Reading a binding site on a YbjN domain protein, one swap at a time

Let's start with the chemical problem. This site is a patchwork. A strand surface offers greasy and aromatic side chains, but lysines, arginines and acids sit all around it, and a neighbouring helix adds a tryptophan among more charges. A binder has to cover the grease without stranding a charge, and satisfy the charges without losing the grease. The target is a YbjN domain-containing protein from an unclassified Nocardioides, and the binder is a 68-residue helical minibinder. Every structure and every binding effect described here is computed; none has been measured.

Target sequence: MEPADVVRTHLVDNDIEFEESTPGTFTFSLPGEKKLQTPVRLDVGPHALGVHAFVCRRPDEEFERVYRWLLERNLKMYGVGFALDHHGDIYLDARLPLSSATPEDLDRLLGSVLTYADESFNTILELGFESSIRKEWQWRIDRGESTANLEAFRGWLEPAETDSGA
Starting binder sequence: MYEEVVKRVKEWMKENGYKEELLDDMGNQQLAQFFGPPDENETPEEREKRIEKTVKKIIEFFKKFYKQ

Predicted complex (target, then binder):
Amino acid sequence: MEPADVVRTHLVDNDIEFEESTPGTFTFSLPGEKKLQTPVRLDVGPHALGVHAFVCRRPDEEFERVYRWLLERNLKMYGVGFALDHHGDIYLDARLPLSSATPEDLDRLLGSVLTYADESFNTILELGFESSIRKEWQWRIDRGESTANLEAFRGWLEPAETDSGA
Amino acid sequence: MYEEVVKRVKEWMKENGYKEELLDDMGNQQLAQFFGPPDENETPEEREKRIEKTVKKIIEFFKKFYKQ
Repeated sequence: MEPADVVRTHLVDNDIEFEESTPGTFTFSLPGEKKLQTPVRLDVGPHALGVHAFVCRRPDEEFERVYRWLLERNLKMYGVGFALDHHGDIYLDARLPLSSATPEDLDRLLGSVLTYADESFNTILELGFESSIRKEWQWRIDRGESTANLEAFRGWLEPAETDSGA
Repeated sequence: MYEEVVKRVKEWMKENGYKEELLDDMGNQQLAQFFGPPDENETPEEREKRIEKTVKKIIEFFKKFYKQ
């Protein structure tokens, strides 16, 4: 079975809705608990399987702390690693041999992507976005504007007594 | 600002053949990361420019990631 057919069958067998915008390029999302959706693109090339999962936009602040933290996490990760694009946006990225296009390897790969993205998301936001989110929240409160899209950050925006979870 | 950003991005998605569900799947927490920090004492005009910048960032993400 061709590698692209293996990927397509695996997504179907796991009830993952996807789009194949060009042959061998698959986009879909993986649901998490902390990062609710992780967009993933799989590219079946002539020599390699490319994996690209969007984790987070370039941080607003504390770039060195965020990127150092990502590099330190990479030491303990299997199969994929944190990477930056030219804009500083944060991805989980890998290029794997086409022999990795098996049901077992794809399952482990996608499970790793989801786990690493979901586990890292709150820490990335705390390190690189908290000040900006606090300013936006206060700005909206001062003007009587909706804070609906910031409710997930309420624990940070009000005096907190506990650390962030893992 | 959030509602207006979502509205403008969905209008762009509809005009350019993207499924609007892709934006809904991102959720509120994830969309907040696209907002830049407001300046202290931001004026309505500066707010509008920040909305436009945020919309542009999200649109560029969809173009880059979903490749239409």

In the starting model, the binder's helix 3 carries Gln29, Gln30 and Gln33 across the target's Phe121, Lys35, Gln37 and Arg57. Helix 4 lays Phe61 and Phe65 over Pro39 and Phe54, and its Arg47, Arg50 and Lys64 face target acids. This is our first parent sequence, and each mutant is compared with the best one so far.

The first mutant is p.Pro37Tyr/p.Arg47Ser/p.Lys64Arg. In the parent sequence, loop residue Pro37 touches the target's Ser132. On helix 4, Arg47 covers Trp139 and pairs with Glu145, while Lys64 pairs with Asp85 and hydrogen-bonds to Tyr91. The predicted effect is close to nil, and the parent sequence stays. Tyr37 now hydrogen-bonds to the target's Glu136, Ser47 touches nothing lastingly, and Arg64 pairs with Asp89 and rests on His87. The whole pose shifts, so gains and losses probably offset each other, and we can't assign them to single swaps.

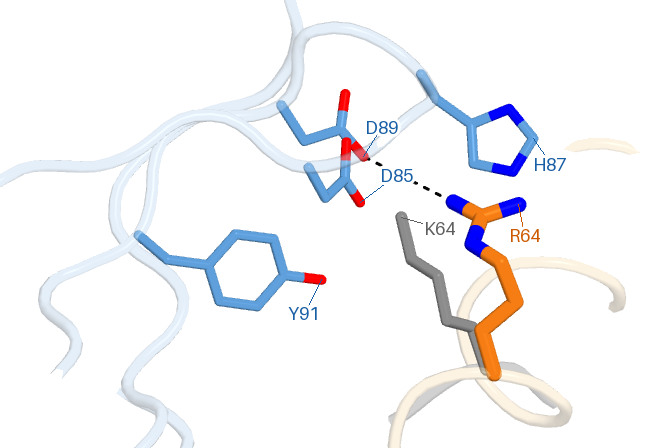
Close-up of p.Lys64Arg near the target's Asp85, His87, Asp89 and Tyr91, with the old side chain gray, the new one orange and the target blue. The close-ups each come from a single predicted structure, whose polar contacts are dashed; the text follows the consensus of the predictions, so the two can differ.

Next, p.Lys64Arg goes in alone, against the same Asp85 and Tyr91 contacts. By the model, this mutant is about as likely to bind as its parent sequence, which we keep. Arg64 again trades Asp85 for Asp89 and leans on His87. The likely reason is simple: the positive charge survives, and it still finds an acid.

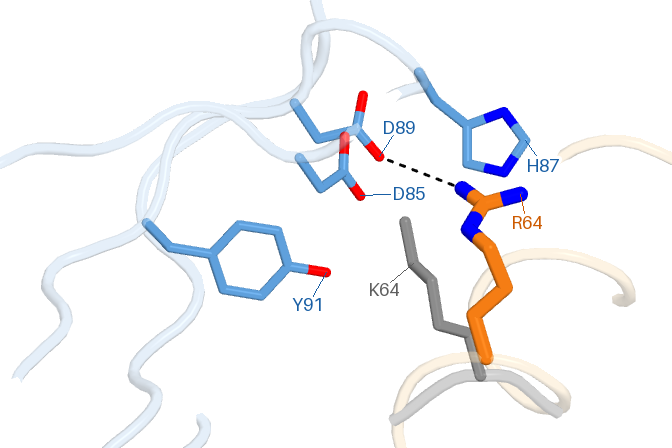
Close-up of p.Lys64Arg with the target's Asp85, His87, Asp89 and Tyr91.

Now consider p.Gln33Asp/p.Pro38His/p.Phe65Arg. Gln33 sits on helix 3 against the target's Phe54, Cys56 and Phe129 and hydrogen-bonds with Arg57. Pro38, in the loop, touches Lys135, Glu136 and Trp139. Phe65, on helix 4, covers Pro39, Val40, Arg41, Phe54 and Tyr91. This mutant is less likely to bind, by the model, and is dropped. The model doesn't settle on a trustworthy arrangement, so new contacts can't be read. Losing the aromatic Phe65 from a greasy patch may contribute, but the three swaps can't be separated.

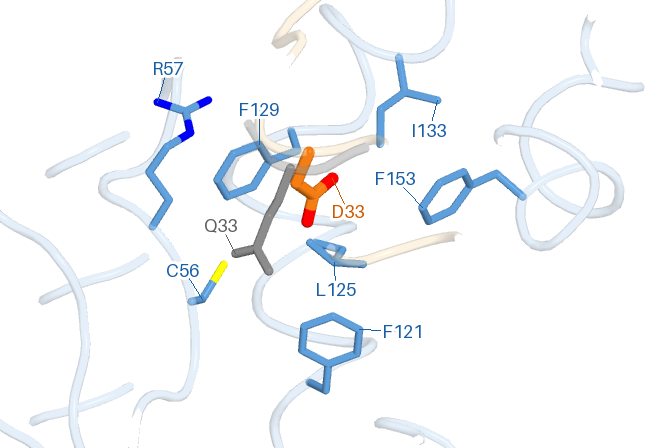
Close-up of p.Gln33Asp, laid onto the earlier design's pose, with the target's Cys56, Arg57, Phe121, Leu125, Phe129, Ile133 and Phe153.

The next mutant is p.Ala32Ile, on helix 3, where the small Ala32 touches only the target's Phe153. The model sees no real change in binding, and the parent sequence holds. Ile32 reaches Ile133, Glu136 and Leu150, yet Phe34 and Gln29 each lose a contact nearby, which may cancel the benefit of the added bulk.

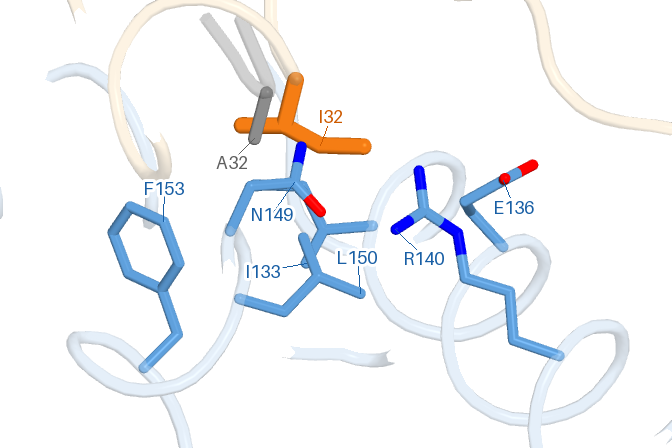
Close-up of p.Ala32Ile with the target's Ile133, Glu136, Arg140, Asn149, Leu150 and Phe153.

The same swap returns in company: p.Glu21Lys/p.Met26Leu/p.Ala32Ile. Glu21 and Met26, both on helix 2, have no lasting contact with the target, and Ala32 still touches Phe153. This mutant is predicted to strengthen binding, and it becomes the new parent sequence. Lys21 lies along the target's Glu17, Leu26 reaches Phe54, and Ile32 makes only weak contact with Arg140 and Asn149. Replacing an acid with a base beside the target's Glu17 and Glu19 plausibly helps. Since p.Ala32Ile alone changes little, the gain seems to need the other swaps, though neither is tested singly.

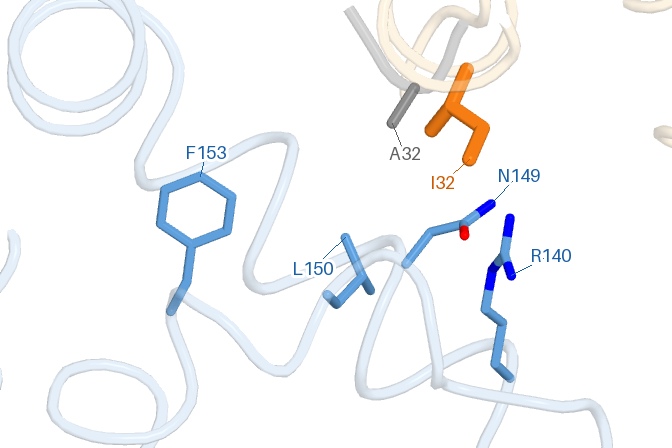
Close-up of p.Ala32Ile with the target's Arg140, Asn149, Leu150 and Phe153.

On this new parent sequence comes p.Gln29Glu/p.Pro38Leu/p.Phe65Val. Gln29 uses its side chain to hydrogen-bond to the backbone of the target's Lys34 and Leu36, and it also covers Leu36 and Phe121. Pro38 touches Trp139. Phe65 spans Pro39, Val40, Arg41, His52 and Tyr91. The mutant is predicted to weaken binding, so it goes no further. Glu29 keeps only a contact with Ala152, and Val65 covers just Pro39 and Phe54, while Leu38 actually touches more than proline did. A smaller side chain at 65 probably leaves grease uncovered, but the blame remains shared.

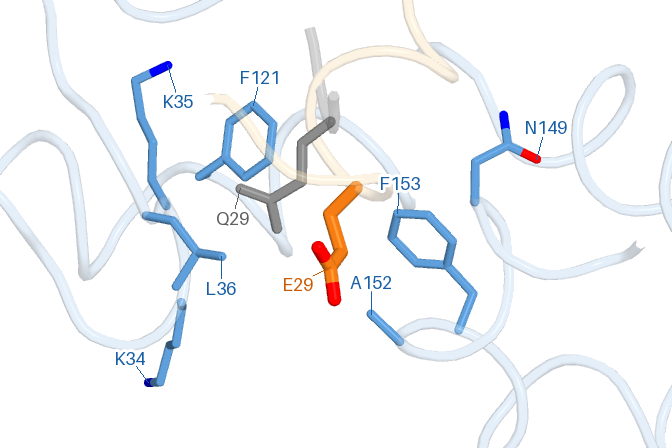
Close-up of p.Gln29Glu with the target's Lys34, Lys35, Leu36, Phe121, Asn149, Ala152 and Phe153.

Position 29 is then isolated with p.Gln29Asn, against those same contacts with Lys34, Leu36 and Phe121. The predicted effect is negative, and the parent sequence stays. Asn29 still hydrogen-bonds to the backbone of Lys34, but it loses Leu36 and Phe121 and turns to Phe153. Asparagine is shorter than glutamine, and that lost reach is the likely cause.

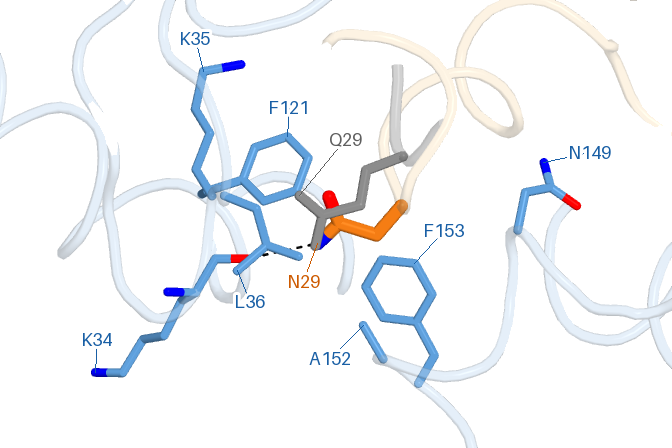
Close-up of p.Gln29Asn with the target's Lys34, Lys35, Leu36, Phe121, Asn149, Ala152 and Phe153.

Over on helix 4, the mutant is p.Phe61Trp. Phe61 rests against the target's Phe54. This swap is predicted to improve binding, and we carry it forward. Trp61 covers Pro39 as well as Phe54, so a larger aromatic surface on a greasy patch is the natural inference.

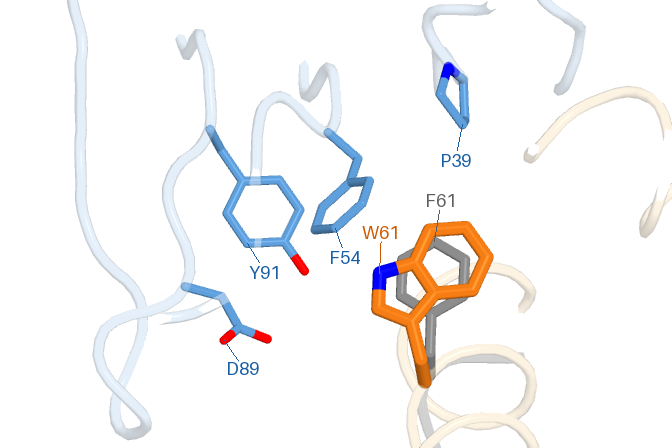
Close-up of p.Phe61Trp with the target's Pro39, Phe54, Asp89 and Tyr91.

Then p.Asn28Glu, on helix 3. Asn28 lies against the target's Asn149 and hydrogen-bonds to it through its own backbone. The mutant is more likely to bind, by the model, and becomes the parent sequence. Glu28 keeps Asn149, adds Leu150, and places a side-chain hydrogen bond on the backbone of Leu150. The longer side chain probably makes that reach possible.

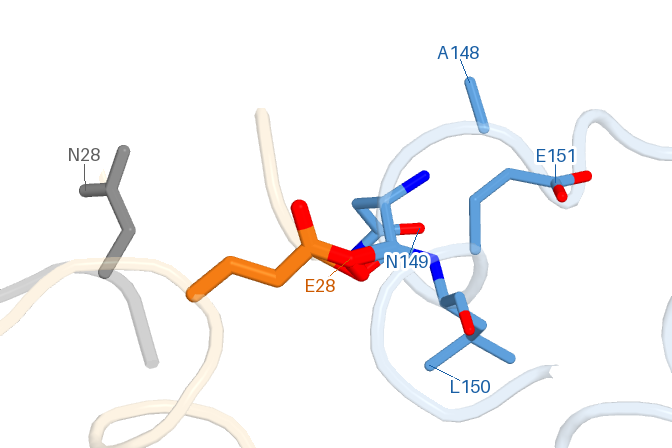
Close-up of p.Asn28Glu with the target's Ala148, Asn149, Leu150 and Glu151.

Three positions now change together: p.Glu28Ser/p.Ile32Ala/p.Trp61Phe. Glu28 holds Asn149 and Leu150, Ile32 covers Ile133, Leu150 and Phe153, and Trp61 covers Pro39 and Phe54 while hydrogen-bonding to Tyr91. Binding is predicted to weaken by a large margin, and the parent sequence is kept. Ser28 touches only Asn149, Ala32 only Phe153, and Phe61 only Phe54. All three side chains shrink and all three lose contacts, so the damage is probably shared, in proportions we can't tell.

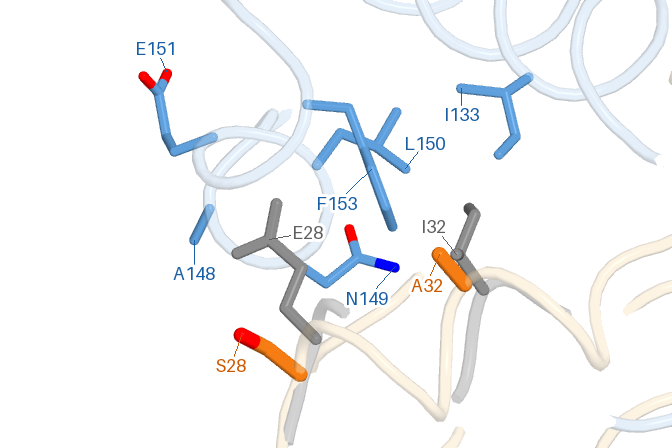
Close-up of p.Glu28Ser and p.Ile32Ala with the target's Ile133, Ala148, Asn149, Leu150, Glu151 and Phe153.

What about a residue that doesn't touch the target? The mutant is p.Leu22His, on helix 2. The model predicts that it impairs binding, and we leave it behind. His22 even gains a hydrogen bond to the target's Glu19, so the contacts don't explain the loss. Perhaps the greasy leucine matters inside the binder itself.

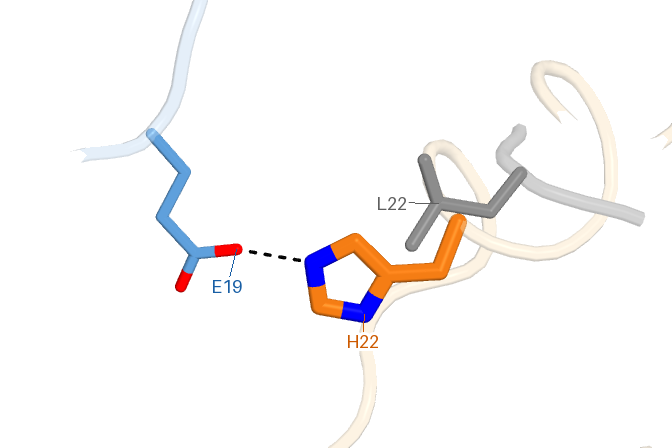
Close-up of p.Leu22His with the target's Glu19.

We revisit p.Lys64Arg on the current parent sequence, where Lys64 pairs with the target's Asp85. Once more the predicted change is negligible, and lysine stays. Arg64 pairs with Asp89 and rests on His87, though it also comes near the like-charged Arg57. As before, one positive charge seems to do the other's job.

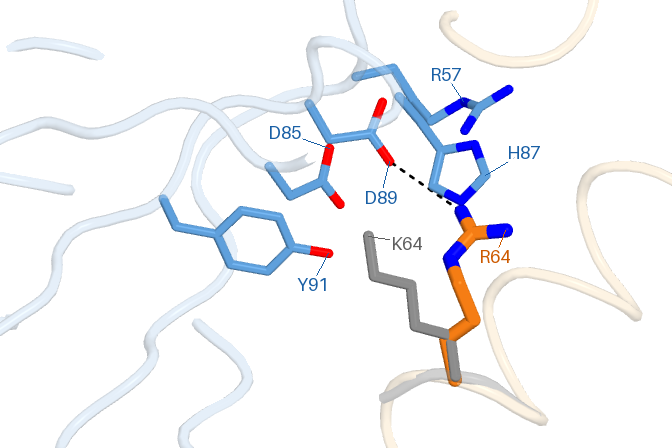
Close-up of p.Lys64Arg with the target's Arg57, Asp85, His87, Asp89 and Tyr91.

Next is p.Gln30Glu, on helix 3. Gln30 hydrogen-bonds to the target's Lys35 and to the backbone of Gln37, and lies against Lys35 and Phe121. This mutant is far less likely to bind, by the model, and is set aside. Glu30 does form a salt bridge with Lys35, but the Gln37 bond disappears and neighbouring Gln29 loses Leu36 and Phe121. One salt bridge apparently doesn't repay the cost of bringing a full negative charge here.

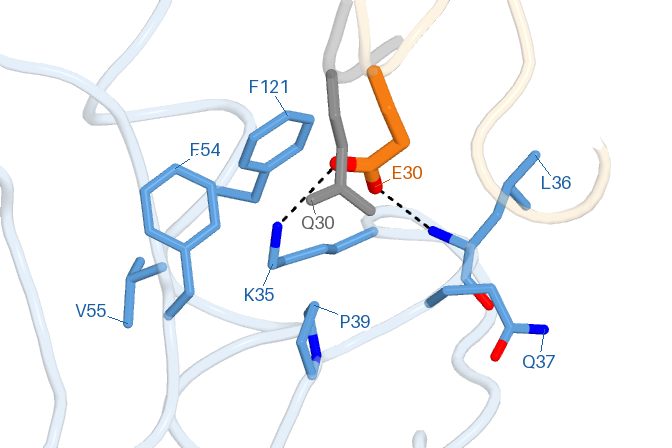
Close-up of p.Gln30Glu with the target's Lys35, Leu36, Gln37, Pro39, Phe54, Val55 and Phe121.

Back to p.Gln29Asn, now on the improved parent sequence, where Gln29 still holds Lys34, Leu36 and Phe121. The predicted effect is strongly negative, and glutamine remains. Asn29 touches only Ala152 and Phe153, with no hydrogen bond to Lys34 or Leu36. The shorter side chain again looks like the reason.

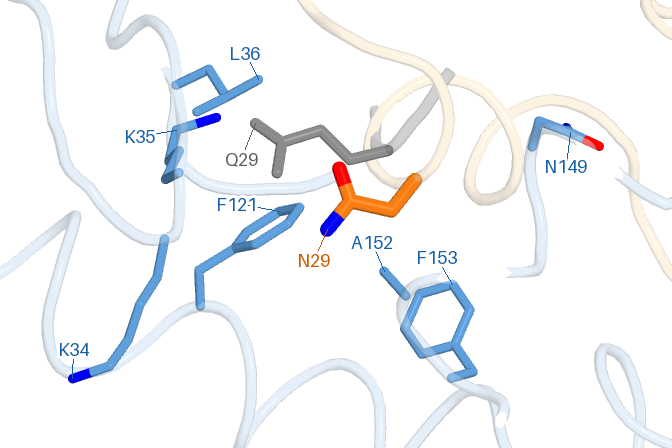
Close-up of p.Gln29Asn with the target's Lys34, Lys35, Leu36, Phe121, Asn149, Ala152 and Phe153.

In the loop, p.Pro37Thr replaces a proline that touches the target's Ser132. The model puts this mutant level with the parent sequence, which we keep. Thr37 hydrogen-bonds to Ser132 and also touches Lys135, but neighbouring Pro38 loses Trp139, which may balance the account.

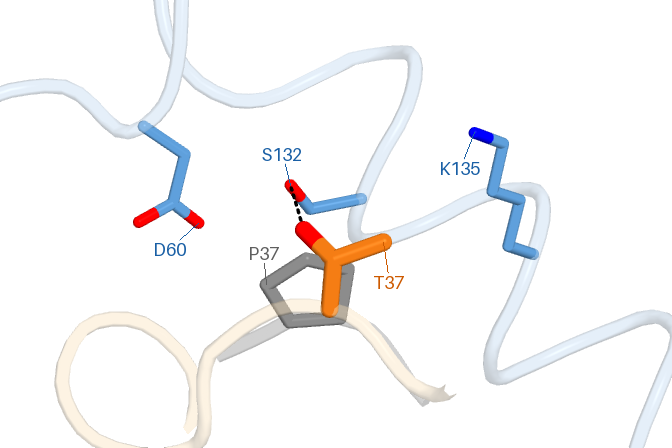
Close-up of p.Pro37Thr with the target's Asp60, Ser132 and Lys135.

Now all three helix 3 glutamines change: p.Gln29Asn/p.Gln30Glu/p.Gln33Ser. The first two hold the contacts already described; Gln33 covers the target's Cys56, Arg57, Leu125 and Phe129 and hydrogen-bonds to the backbone of Arg57. Binding is predicted to weaken greatly, and the mutant is discarded. Asn29 keeps Lys34 and Leu36 but not Phe121, Glu30 pairs with Lys35, and Ser33 retains only Arg57 and Phe129. Either of the first two swaps alone is already very costly, so serine's own share stays hidden.

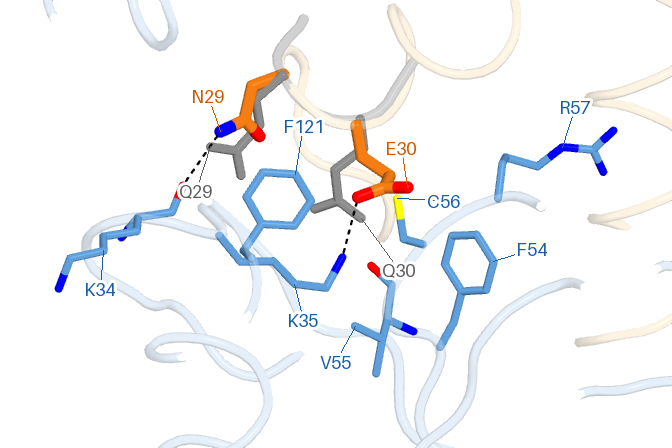
Close-up of p.Gln29Asn and p.Gln30Glu with the target's Lys34, Lys35, Phe54, Val55, Cys56, Arg57 and Phe121.

A related mutant is p.Gln30Glu/p.Gln33Ser/p.Pro37Thr, starting from the same glutamine contacts and Pro37 on Ser132. It is predicted to impair binding severely, and the parent sequence survives. Glu30 pairs with Lys35 and even keeps a bond to the Gln37 backbone, Ser33 is left with a backbone hydrogen bond to Arg57, and Thr37 touches Ser132 and Lys135. The charge at position 30 could account for much of this, since it is so costly alone.

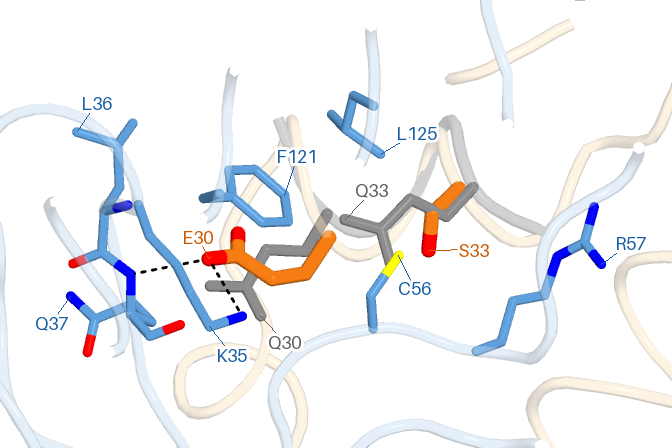
Close-up of p.Gln30Glu and p.Gln33Ser with the target's Lys35, Leu36, Gln37, Cys56, Arg57, Phe121 and Leu125.

Consider, then, p.Asp25Asn/p.Gln33Ser/p.Lys64Arg. Asp25, on helix 2, touches the target's Gln37; Gln33 and Lys64 hold their usual partners. The mutant is less likely to bind, by the model, and is not carried forward. Asn25 moves to Ser29, Ser33 again keeps only a backbone hydrogen bond to Arg57, and Arg64 pairs with Asp89. Because p.Lys64Arg is neutral alone, suspicion falls on the other two, perhaps on serine's smaller size.

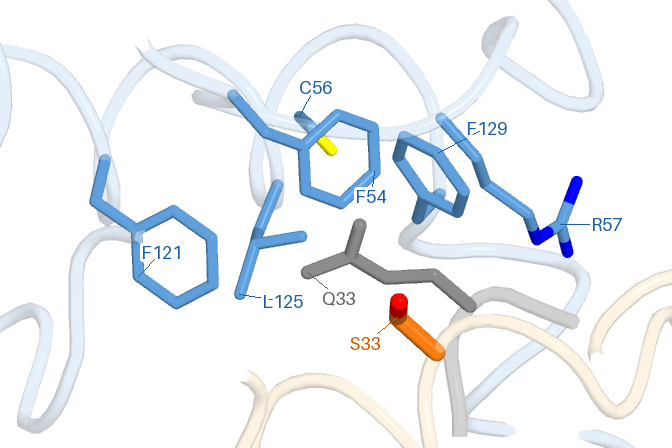
Close-up of p.Gln33Ser with the target's Phe54, Cys56, Arg57, Phe121, Leu125 and Phe129.

That closes the series. The best design is the parent sequence reached with p.Asn28Glu. It differs from the start by p.Glu21Lys/p.Met26Leu/p.Asn28Glu/p.Ala32Ile/p.Phe61Trp, and its predicted binding is far better than the start's.

Final binder sequence: MYEEVVKRVKEWMKENGYKEKLLDDLGEQQLIQFFGPPDENETPEEREKRIEKTVKKIIEWFKKFYKQ

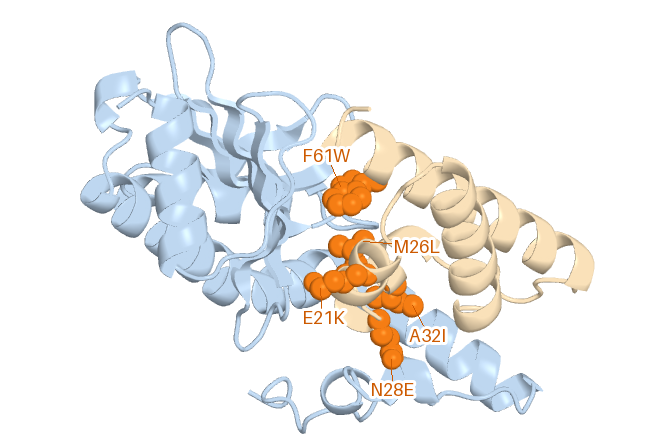
The whole final complex, target pale blue and binder pale orange, with the side chains that differ from the start shown as orange spheres.

So what does this target want from a binder? The predictions favor a helix 3 with long, neutral, polar side chains at 29 and 30. Gln29 reaches the backbone of Lys34 and Leu36, and asparagine falls short both times it is tried alone. Gln30 serves Lys35 and Gln37, and a glutamate there is costly despite its salt bridge. Gln33 probably belongs with them, though it only ever changes in company. At 28, a glutamate that reaches the Leu150 backbone is favored over asparagine.

Helix 4 should bring broad aromatics to Pro39, Phe54 and Tyr91. Tryptophan at 61 is favored over phenylalanine; keeping Phe65 looks wise, although its replacements always come with other swaps. Position 64 wants a positive charge for Asp85 or Asp89, and lysine and arginine serve equally well. Position 37 is tolerant.

Some advice carries more doubt. A lysine at 21, near Glu17 and Glu19, and a leucine at 26 arrive together with Ile32, which does little alone, so their separate worth is unknown. What the predictions warn against is shortening the side chains that reach the target, putting an acid at 30, and disturbing Leu22 merely because it touches nothing on the target.